Tuning an antibody Fv against the molybdopterin synthase subunit MoaD

The starting design is an antibody Fv that sits on MoaD from Rhodospirillales, with its heavy chain over a group of strands and its light chain against the neighbouring loops. All structures and outcomes here come from prediction, and none has been confirmed by experiment.

The target sequence is: MARVSFTSHLRKVAPTEAVHIAAGNLGNALEPVFARYPKLRGYVVDEQNRLRKHVVIFLNGERLAAADWPSHLVDEDDEIHVLQALSGG

The starting design is: VH: EVKLEESGGGLVQPGGSMKLSCATSGFKMKNQAMDWVRQSPEKGLEWVAEIGPKKSGGATYYAESVKGRFTISRDDSKRRVYLQMNTLRAEDTGIYYCTGHFMYFGFLNYWGQGTLVTVSA VL: DVVMTQTPLSLPVSLGNQASISCRSSQSLLHSHNENYFHWYLQKPGQSPKLLIYKVSIPFSGVPDRFSGSGSGTDFTLKISRVEAEDLGVYFCSQELNNRRTFGSGTKLEIK

In silico complex, binder last:
């Protein structure tokens, strides 16, 4: 399983702790999380499933290009961080 | 799950040598900088050494108090980090933790349980 | 090396009350674009340190809302709005300027 963490600025709509996700395409791997946390999807992606401008995804400490996010492959033990609106920290 | 296990600590005389080992599992160690941090009642937490990911050049950094005496190394294929400690002093006594960080975030994410090193005559 | 000075060294507090811990650095930790690489760790009795707050104010995953961090440059504060028994332990601040990490001496939170 890989692990995904969301910033505490999303605490109203996202898991407060890291959650496990399956290996495979990141978009597919996040679908169970979006299903469980229905408002989270709108904070992370737009209606065309593109990352919102203020959202950044890191995979193992490296920023993913926004265009690659849904199809990028996630391996076993990968660590993913989803960040929102970093003004002030 | 994520696991870091330090070993190789024990009692050693001043001037002696010791090599610590850290076995890791449950995360991709090759993508992280790896660190040693020690703890004593007198000085609290002290960062000791860092070794960067091989992909980023594998640069090493040391606290001034151990520079020239300690050598950090890594073997990503075996998922191990090492700390070779030479010319040990009483001030090196403490619990040695294996830990690590992603360069962008900087914080020390996963910590082992530590191995005790005692430098005493 | 950057010296991190924590006050107080010991902090007795009643359950439900606020606690506040100060950390000062001997030089500014402010990088370009207002980022400070400054973090708080909690070490509970018998455990290894664990990340609590990173980059001054961002609570790590699983950290309750009662924890908040603030500050910039040389002065940083950790606040616990309503102390609970599980908050007992030693709090450390840290910085990593110029590839060299240093920690504060620790603040021991004691429940009255």
């Amino acid at each position: 399983m890989a692990r995904v963490s969301f910033t505490s600025h999303l605490r109203k709509v996202a898991p407060t702790e890291a959650v496990h996700i399956a290996a495979g395409n990141l978009g597919n791997a996040l679908e169970p999380v979006f299903a469980r946390y229905p408002k989270l999807r709108g904070y992370v992606v737009d209606e065309q499933n593109r990352l919102r401008k203020h959202v950044v995804i890191f995979l193992n400490g490296e920023r993913l290009a926004a265009a690659d996010w849904p199809s990028h492959l996630v391996d076993e033990d990968d660590e993913i961080h989803v960040l929102q609106a970093l003004s002030g920290g | 799950e994520v696991k870091l296990e330090e070993s190789g600590g024990g009692l050693v005389q001043p001037g002696g040598s010791m090599k610590l080992s850290c076995a890791t599992s449950g995360f991709k160690m090759k993508n992280q900088a790896m660190d040693w941090v020690r703890q004593s009642p007198e000085k609290g937490l002290e960062w000791v050494a860092e070794i960067g990911p091989k992909k980023s050049g594998g640069a090493t950094y040391y606290a001034e108090s151990v520079k020239g005496r300690f050598t950090i190394s890594r073997d990503d294929s075996k998922r191990r980090v090492y700390l070779q400690m030479n010319t040990l002093r009483a001030e090196d006594t403490g619990i040695y933790y294996c830990t690590g960080h992603f360069m962008y975030f900087g914080f020390l994410n996963y910590w082992g349980q530590g191995t005790l090193v005692t430098v005493s005559a | 090396d950057v010296v991190m000075t924590q006050t107080p060294l010991s902090l007795p507090v009643s359950l439900g009350n606020q606690a506040s811990i100060s950390c000062r650095s001997s030089q500014s930790l402010l990088h370009s674009h207002n980022e400070n690489y400054f973090h708080w760790y909690l070490q509970k009795p018998g455990q290894s340190p664990k990340l609590l707050i990173y980059k001054v104010s961002i609570p790590f995953s699983g950290v309750p809302d009662r924890f908040s961090g603030s500050g910039s440059g040389t002065d940083f504060t950790l606040k616990i709005s309503r102390v609970e028994a599980e908050d007992l332990g030693v709090y450390f601040c840290s910085q990593e300027l110029n590839n060299r990490r240093t920690f504060g001496s620790g603040t021991k939170l004691e429940i009255k």

Numbering runs sequentially along each chain rather than following an antibody scheme. In CDR-H3, heavy F102 rests against target N60, G61 and E79, heavy Y104 against target F58, and heavy F105 across target F58, H81 and L83. Heavy Y110 hydrogen bonds to target R3 and E79. In CDR-H1, the backbone of heavy G26 bonds to target R3, heavy K28 forms salt bridges with target D75 and D78, and heavy N31 touches target N60.

On the other side, light P59 meets target S8, light S61 and G62 hydrogen bond to the target backbone around T16 and A18, and light D65 pairs with target R11. Each variant below is built on the current lead, which to begin with is this design.

Changing G to V at heavy position 26 weakens predicted affinity for the target. The glycine offers its backbone to target R3, and with valine there the complex cannot be placed with confidence. Glycine can adopt backbone angles that a branched residue finds costly, so this part of CDR-H1 may depend on that freedom. The change is dropped.

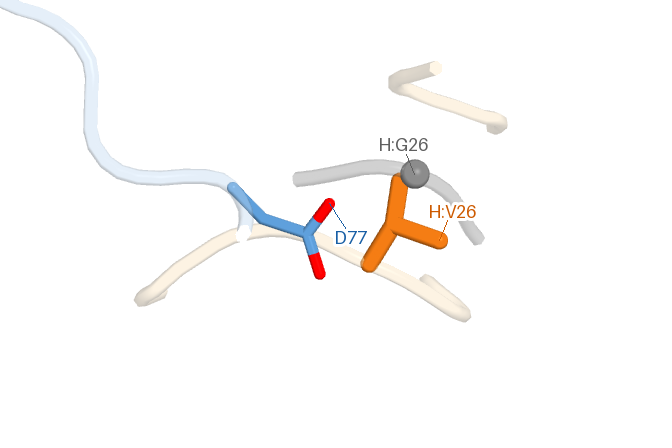
G to V at heavy 26 near target D77, with the old side chain in gray, the new one in orange and target residues in blue. Only one of the repeated predictions is pictured each time, with dashes for its possible hydrogen bonds; the text goes by what most predictions agree on, which may be fewer bonds.

Calculations indicate that F to M at heavy position 105, together with S to G at light position 57, disfavors complex formation. Heavy F105 covers target F58, H81 and L83, while light S57 has no lasting contact. The variant has no dependable pose to inspect. Trading a flat ring for a flexible chain is a plausible cause, but a glycine could also loosen CDR-L2, and the pair cannot be separated. Neither is kept.

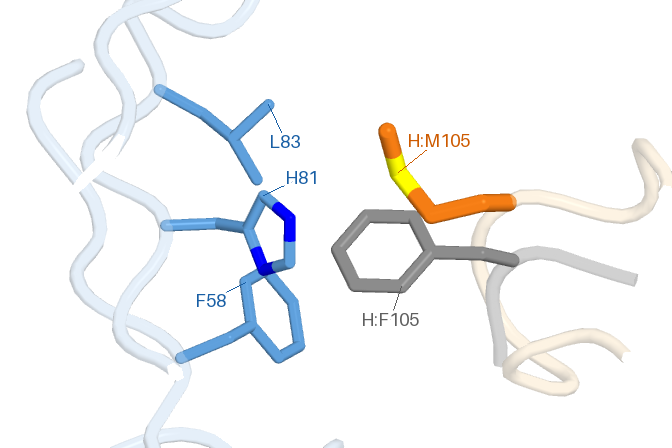
F to M at heavy 105, with target F58, H81 and L83.

Computationally, the binder carrying P to L at light position 59 binds favorably compared with the current lead. The proline lies against target S8, whereas the leucine leans on target R11, and heavy K28 also gains close contact with target D78. Arginine has a stretch of hydrocarbon below its charged tip, which probably makes a good resting place for leucine. This variant becomes the current lead.

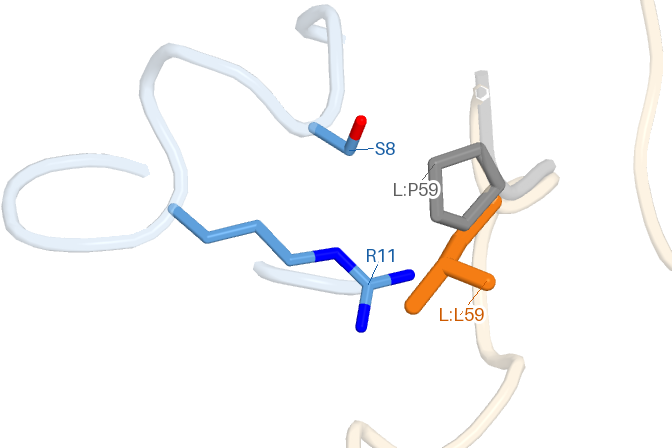
P to L at light 59, with target S8 and R11.

Y to K at heavy position 110 plus L to H at light position 59 gives essentially no change in predicted binding. The tyrosine lies against target E79 and hydrogen bonds to it, and the lysine substitutes a salt bridge. The histidine gives up the leucine's contact with target R11 and only grazes target S8, while heavy K28 loses its close fit with target D78. A gain at one site could be masking a loss at the other, or both could be neutral. The current lead stays.

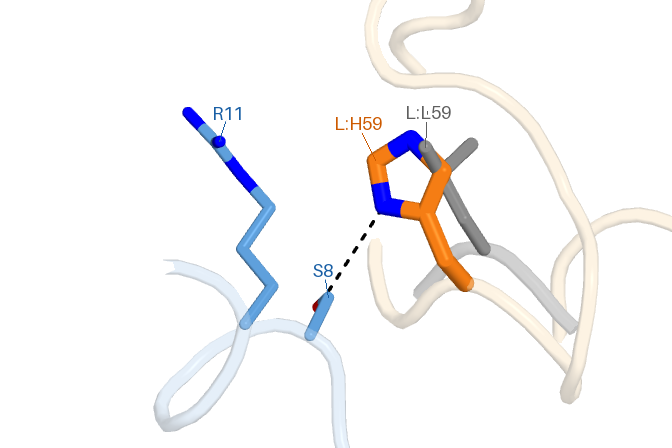
L to H at light 59, with target S8 and R11.

Against the target, the variant with F to S at heavy position 102 and I to W at light position 58 is predicted to perform far worse than the current lead. Beforehand, heavy F102 spans target N60, G61, E79 and H81, and light I58 touches target H9. Afterwards, no reliable arrangement emerges. Serine may leave a hollow where the ring was, tryptophan may crowd the target loop, or both may happen. Both changes are discarded.

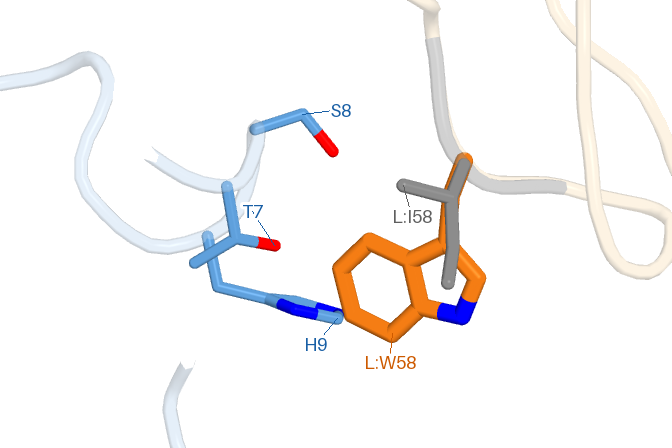
I to W at light 58, laid onto the earlier design's pose, with target T7, S8 and H9.

With G to S at heavy position 26, the Fv is expected to bind more loosely. As with valine, the pose is uncertain, so the backbone bond to target R3 cannot be followed. Since a small polar side chain also does poorly, bulk and greasiness seem an incomplete explanation. More likely the position needs glycine's backbone geometry or has no room for any side chain, and glycine stays.

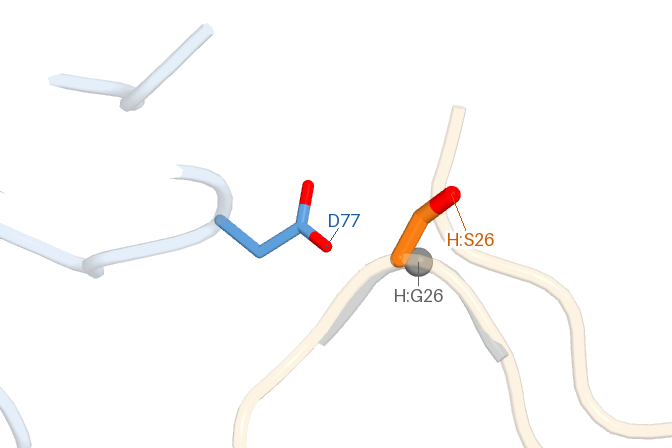
G to S at heavy 26, near target D77.

Changing H to F at light position 33 lowers computed affinity. In the current lead this CDR-L1 histidine just brushes G89 at the end of the target chain, and the phenylalanine finds no stable partner. So faint a contact hardly explains the loss. The ring's hydrogen bonding ability may matter, but that is a guess. The histidine is retained.

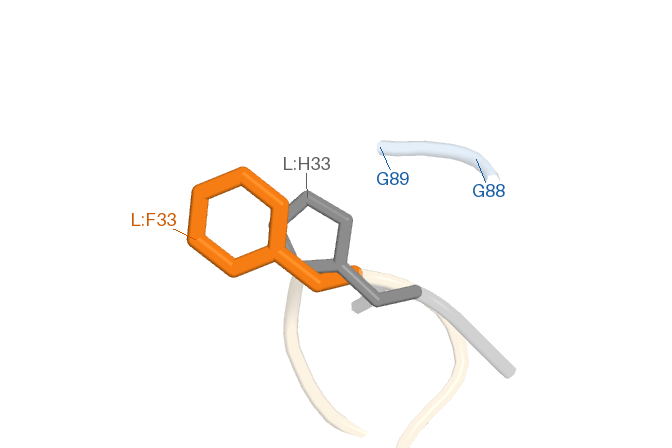
H to F at light 33, with target G88 and G89.

The calculations suggest that N to H at heavy position 31, combined with I to E at light position 58, favors complex formation. The histidine keeps the asparagine's contact with target N60 and adds a hydrogen bond to it. Where the isoleucine simply touches target H9, the glutamate hydrogen bonds to target T7, S8 and H9, although light S61 loses its bond to the backbone of target T16. A carboxylate seems well suited to such a polar loop, but neither change is tested alone, so the credit is shared. Both go into the current lead.

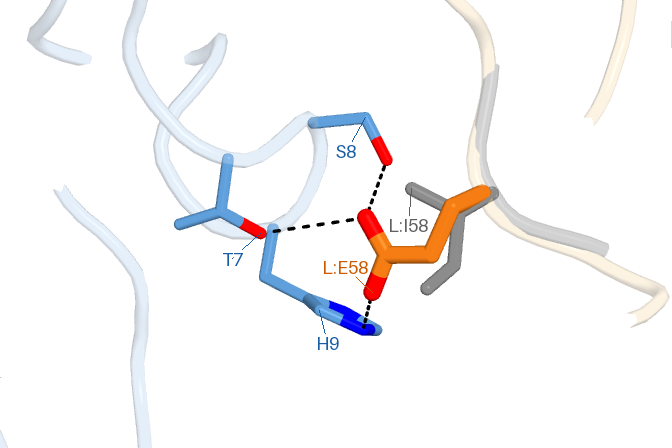
I to E at light 58, with target T7, S8 and H9.

In the model, the binder carrying Q to Y at heavy position 32 and M to P at heavy position 103 compares favorably with the current lead. The glutamine scarcely reaches target E79, while the tyrosine both lies against it and hydrogen bonds to it. Heavy H31 loses its bond to target N60 along the way. Neither residue at heavy 103 holds a contact with the target, so any help from proline would presumably come from shaping CDR-H3. The tyrosine has the visible gain, but the result belongs to the pair, and both are carried forward.

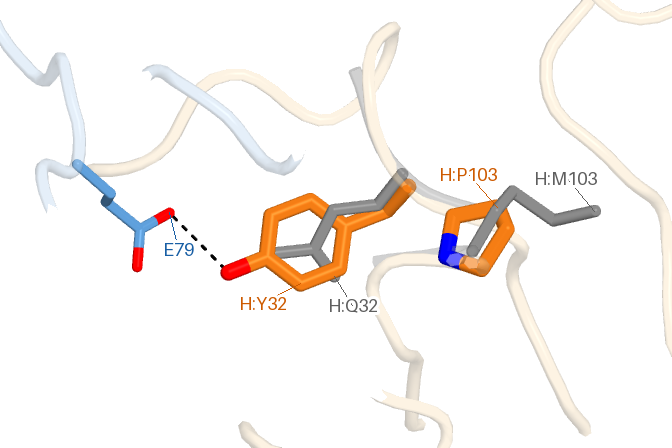
Q to Y at heavy 32 and M to P at heavy 103, with target E79.

F to L at heavy position 102 makes no real difference to modelled binding. Leucine still covers target N60 and G61 but no longer reaches target E79, and heavy H31 recovers its hydrogen bond to target N60. A sizeable nonpolar side chain appears to be enough here, with no strict need for a ring. The current lead keeps its phenylalanine.

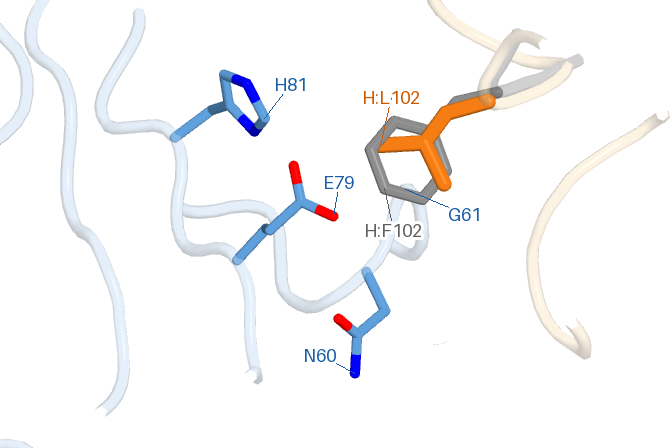
F to L at heavy 102, with target N60, G61, E79 and H81.

The variant with Y to T at heavy position 32 is predicted to perform worse than the current lead. Threonine loses the tyrosine's hold on target E79, and the effects spread. Heavy Y110 no longer lies against target E79, light L59 leaves target R11, and heavy K28 exchanges contact with target D77 for target N60. Both residues have a hydroxyl, so the tyrosine's reach and broad ring are probably what count. Tyrosine stays.

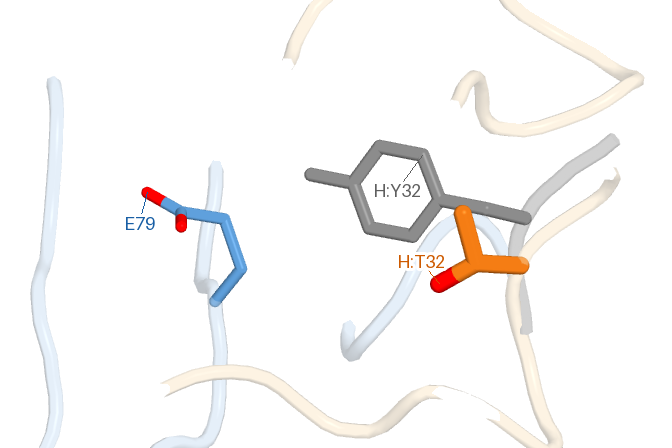
Y to T at heavy 32, with target E79.

With F to L at heavy position 102 and E to N at light position 35, the Fv is expected to bind much like the current lead. The leucine again keeps target N60 and G61 and lets go of target E79, with heavy H31 bonding to target N60. Light 35 makes no consistent contact as either residue. As the leucine is neutral alone, removing this charge seems to matter little, and the pair is not adopted.

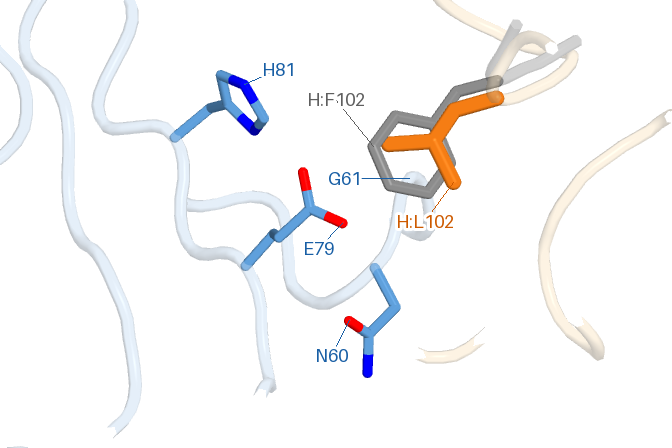
F to L at heavy 102, with target N60, G61, E79 and H81.

Changing F to Y at heavy position 105 sharply weakens predicted affinity. Phenylalanine sits across target F58, H81 and L83, but tyrosine keeps only L83. The residues differ by just a hydroxyl, which suggests a close fit with no space or bonding partner for a polar tip, so that the whole ring is displaced. The phenylalanine is kept.

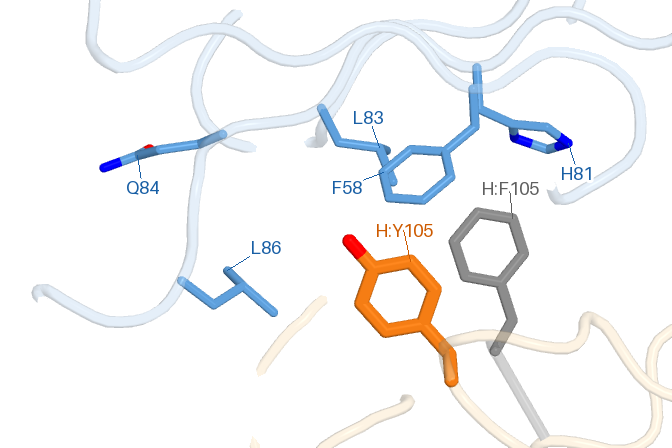
F to Y at heavy 105, with target F58, H81, L83, Q84 and L86.

By calculation, S to N at light position 61 is neutral toward complex formation. Serine touches target E17 and bonds to the backbone of target A18. Asparagine lies against both and bonds to target S5 instead. This looks like an even trade, and the current lead is unchanged.

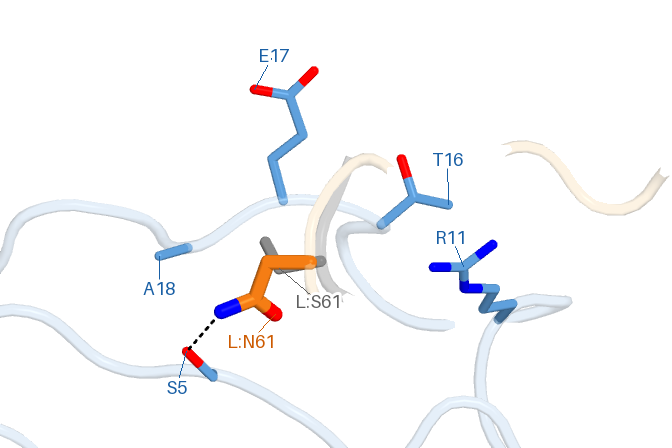
S to N at light 61, with target S5, R11, T16, E17 and A18.

Computationally, the binder carrying Y to G at heavy position 110 binds unfavorably compared with the current lead. The tyrosine's hydrogen bond and ring contact with target E79 disappear, and nothing replaces them. Given that the earlier lysine-containing variant holds level, the position may mainly need a side chain able to engage that glutamate, though glycine could also slacken the base of CDR-H3. The change is dropped.

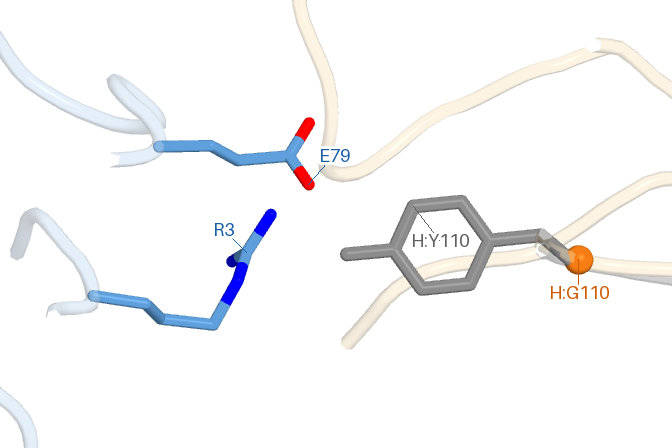
Y to G at heavy 110, with target R3 and E79.

S to P at light position 61 brings no appreciable change in predicted binding. Proline gives up the bond to target A18 and rests against target S5 and E17. With serine, asparagine and proline all comparable, that bond appears dispensable. Serine remains.

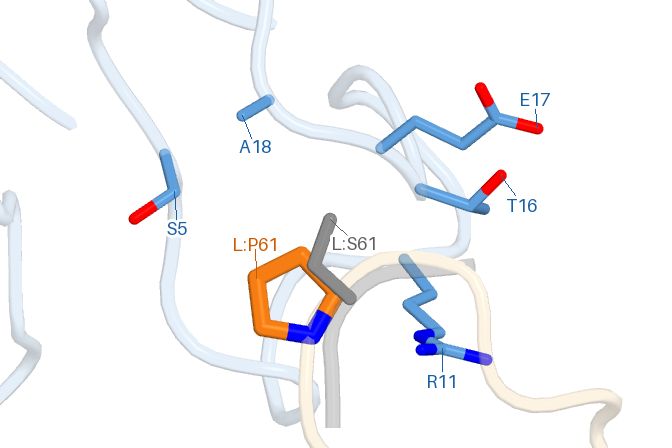
S to P at light 61, with target S5, R11, T16, E17 and A18.

Against the target, the variant with E to A at light position 35 is modelled as on par with the current lead. The glutamate has no settled contact, and the alanine only skims target G88. Like the asparagine result, this points to a position at the margin of the interface. The change is not kept.

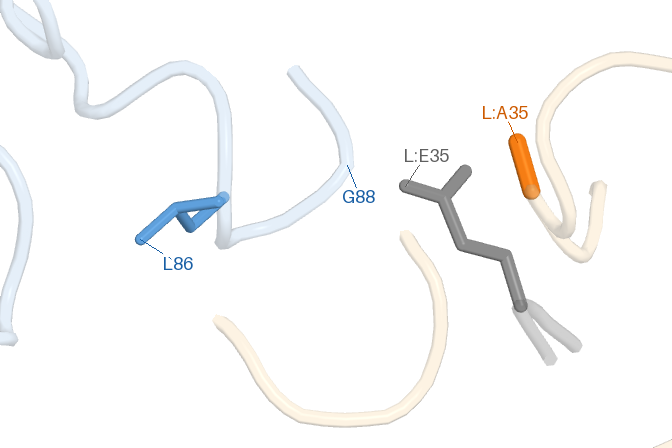
E to A at light 35, with target L86 and G88.

With S to H at heavy position 56 and F to L at heavy position 102, computed binding is about as tight as in the current lead. The CDR-H2 serine stands clear of the target, and the histidine makes only a glancing contact with target E62. The leucine behaves as before, covering target N60 and G61 while heavy H31 bonds to target N60. The histidine seems to add little, and neither change is taken.

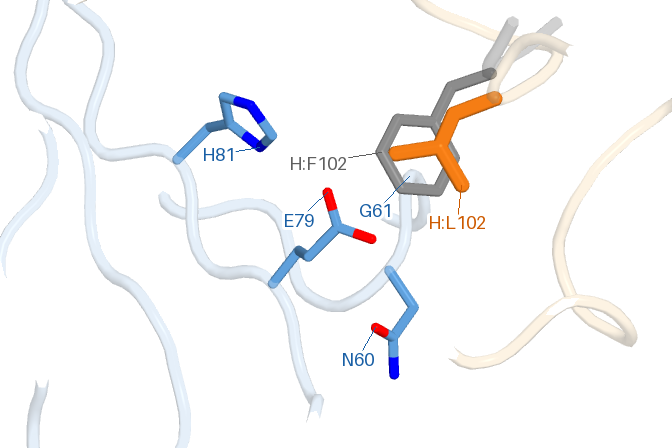
F to L at heavy 102, with target N60, G61, E79 and H81.

The best design overall therefore carries H31, Y32 and P103 on the heavy chain and E58 and L59 on the light chain. It is predicted to bind far better than the starting design, with a confidently modelled interface.

Its sequence is: VH: EVKLEESGGGLVQPGGSMKLSCATSGFKMKHYAMDWVRQSPEKGLEWVAEIGPKKSGGATYYAESVKGRFTISRDDSKRRVYLQMNTLRAEDTGIYYCTGHFPYFGFLNYWGQGTLVTVSA VL: DVVMTQTPLSLPVSLGNQASISCRSSQSLLHSHNENYFHWYLQKPGQSPKLLIYKVSELFSGVPDRFSGSGSGTDFTLKISRVEAEDLGVYFCSQELNNRRTFGSGTKLEIK

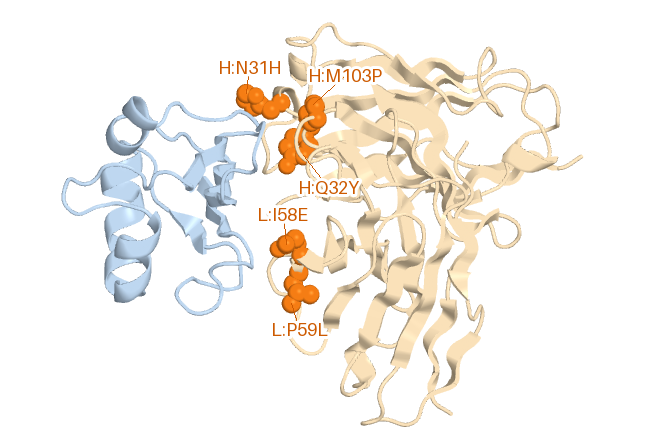
The whole final complex, with the target in pale blue, the binder in pale orange and the side chains that differ from the start as orange spheres.

For this target, the predictions favor nonpolar side chains over the strands and their adjoining loop. That means phenylalanine at heavy 105 against target F58, H81 and L83, with heavy Y104 alongside, and phenylalanine or leucine at heavy 102 over target N60 and G61. Target E79 is best met by long side chains that can bond to it, here the tyrosines at heavy 32 and 110. Glycine is preferred at heavy 26 by target R3, while heavy K28, never varied, pairs with target D75 and D78.

On the light chain, the predictions favor leucine at 59 against target R11, which is also held by light D65 and the backbone of light F60 and V63. Light E58 bonds to target H9, though its support comes only jointly with heavy H31. Light H33 is worth keeping, and in the best design it bonds to the backbone of target S87. Light 35 and 61 tolerate the substitutions tried. What the predictions argue against is a hydroxyl on the heavy 105 ring, a side chain at heavy 26, short residues at heavy 32 or 110, phenylalanine at light 33, and the pairings of heavy S102 with light W58 and heavy M105 with light G57.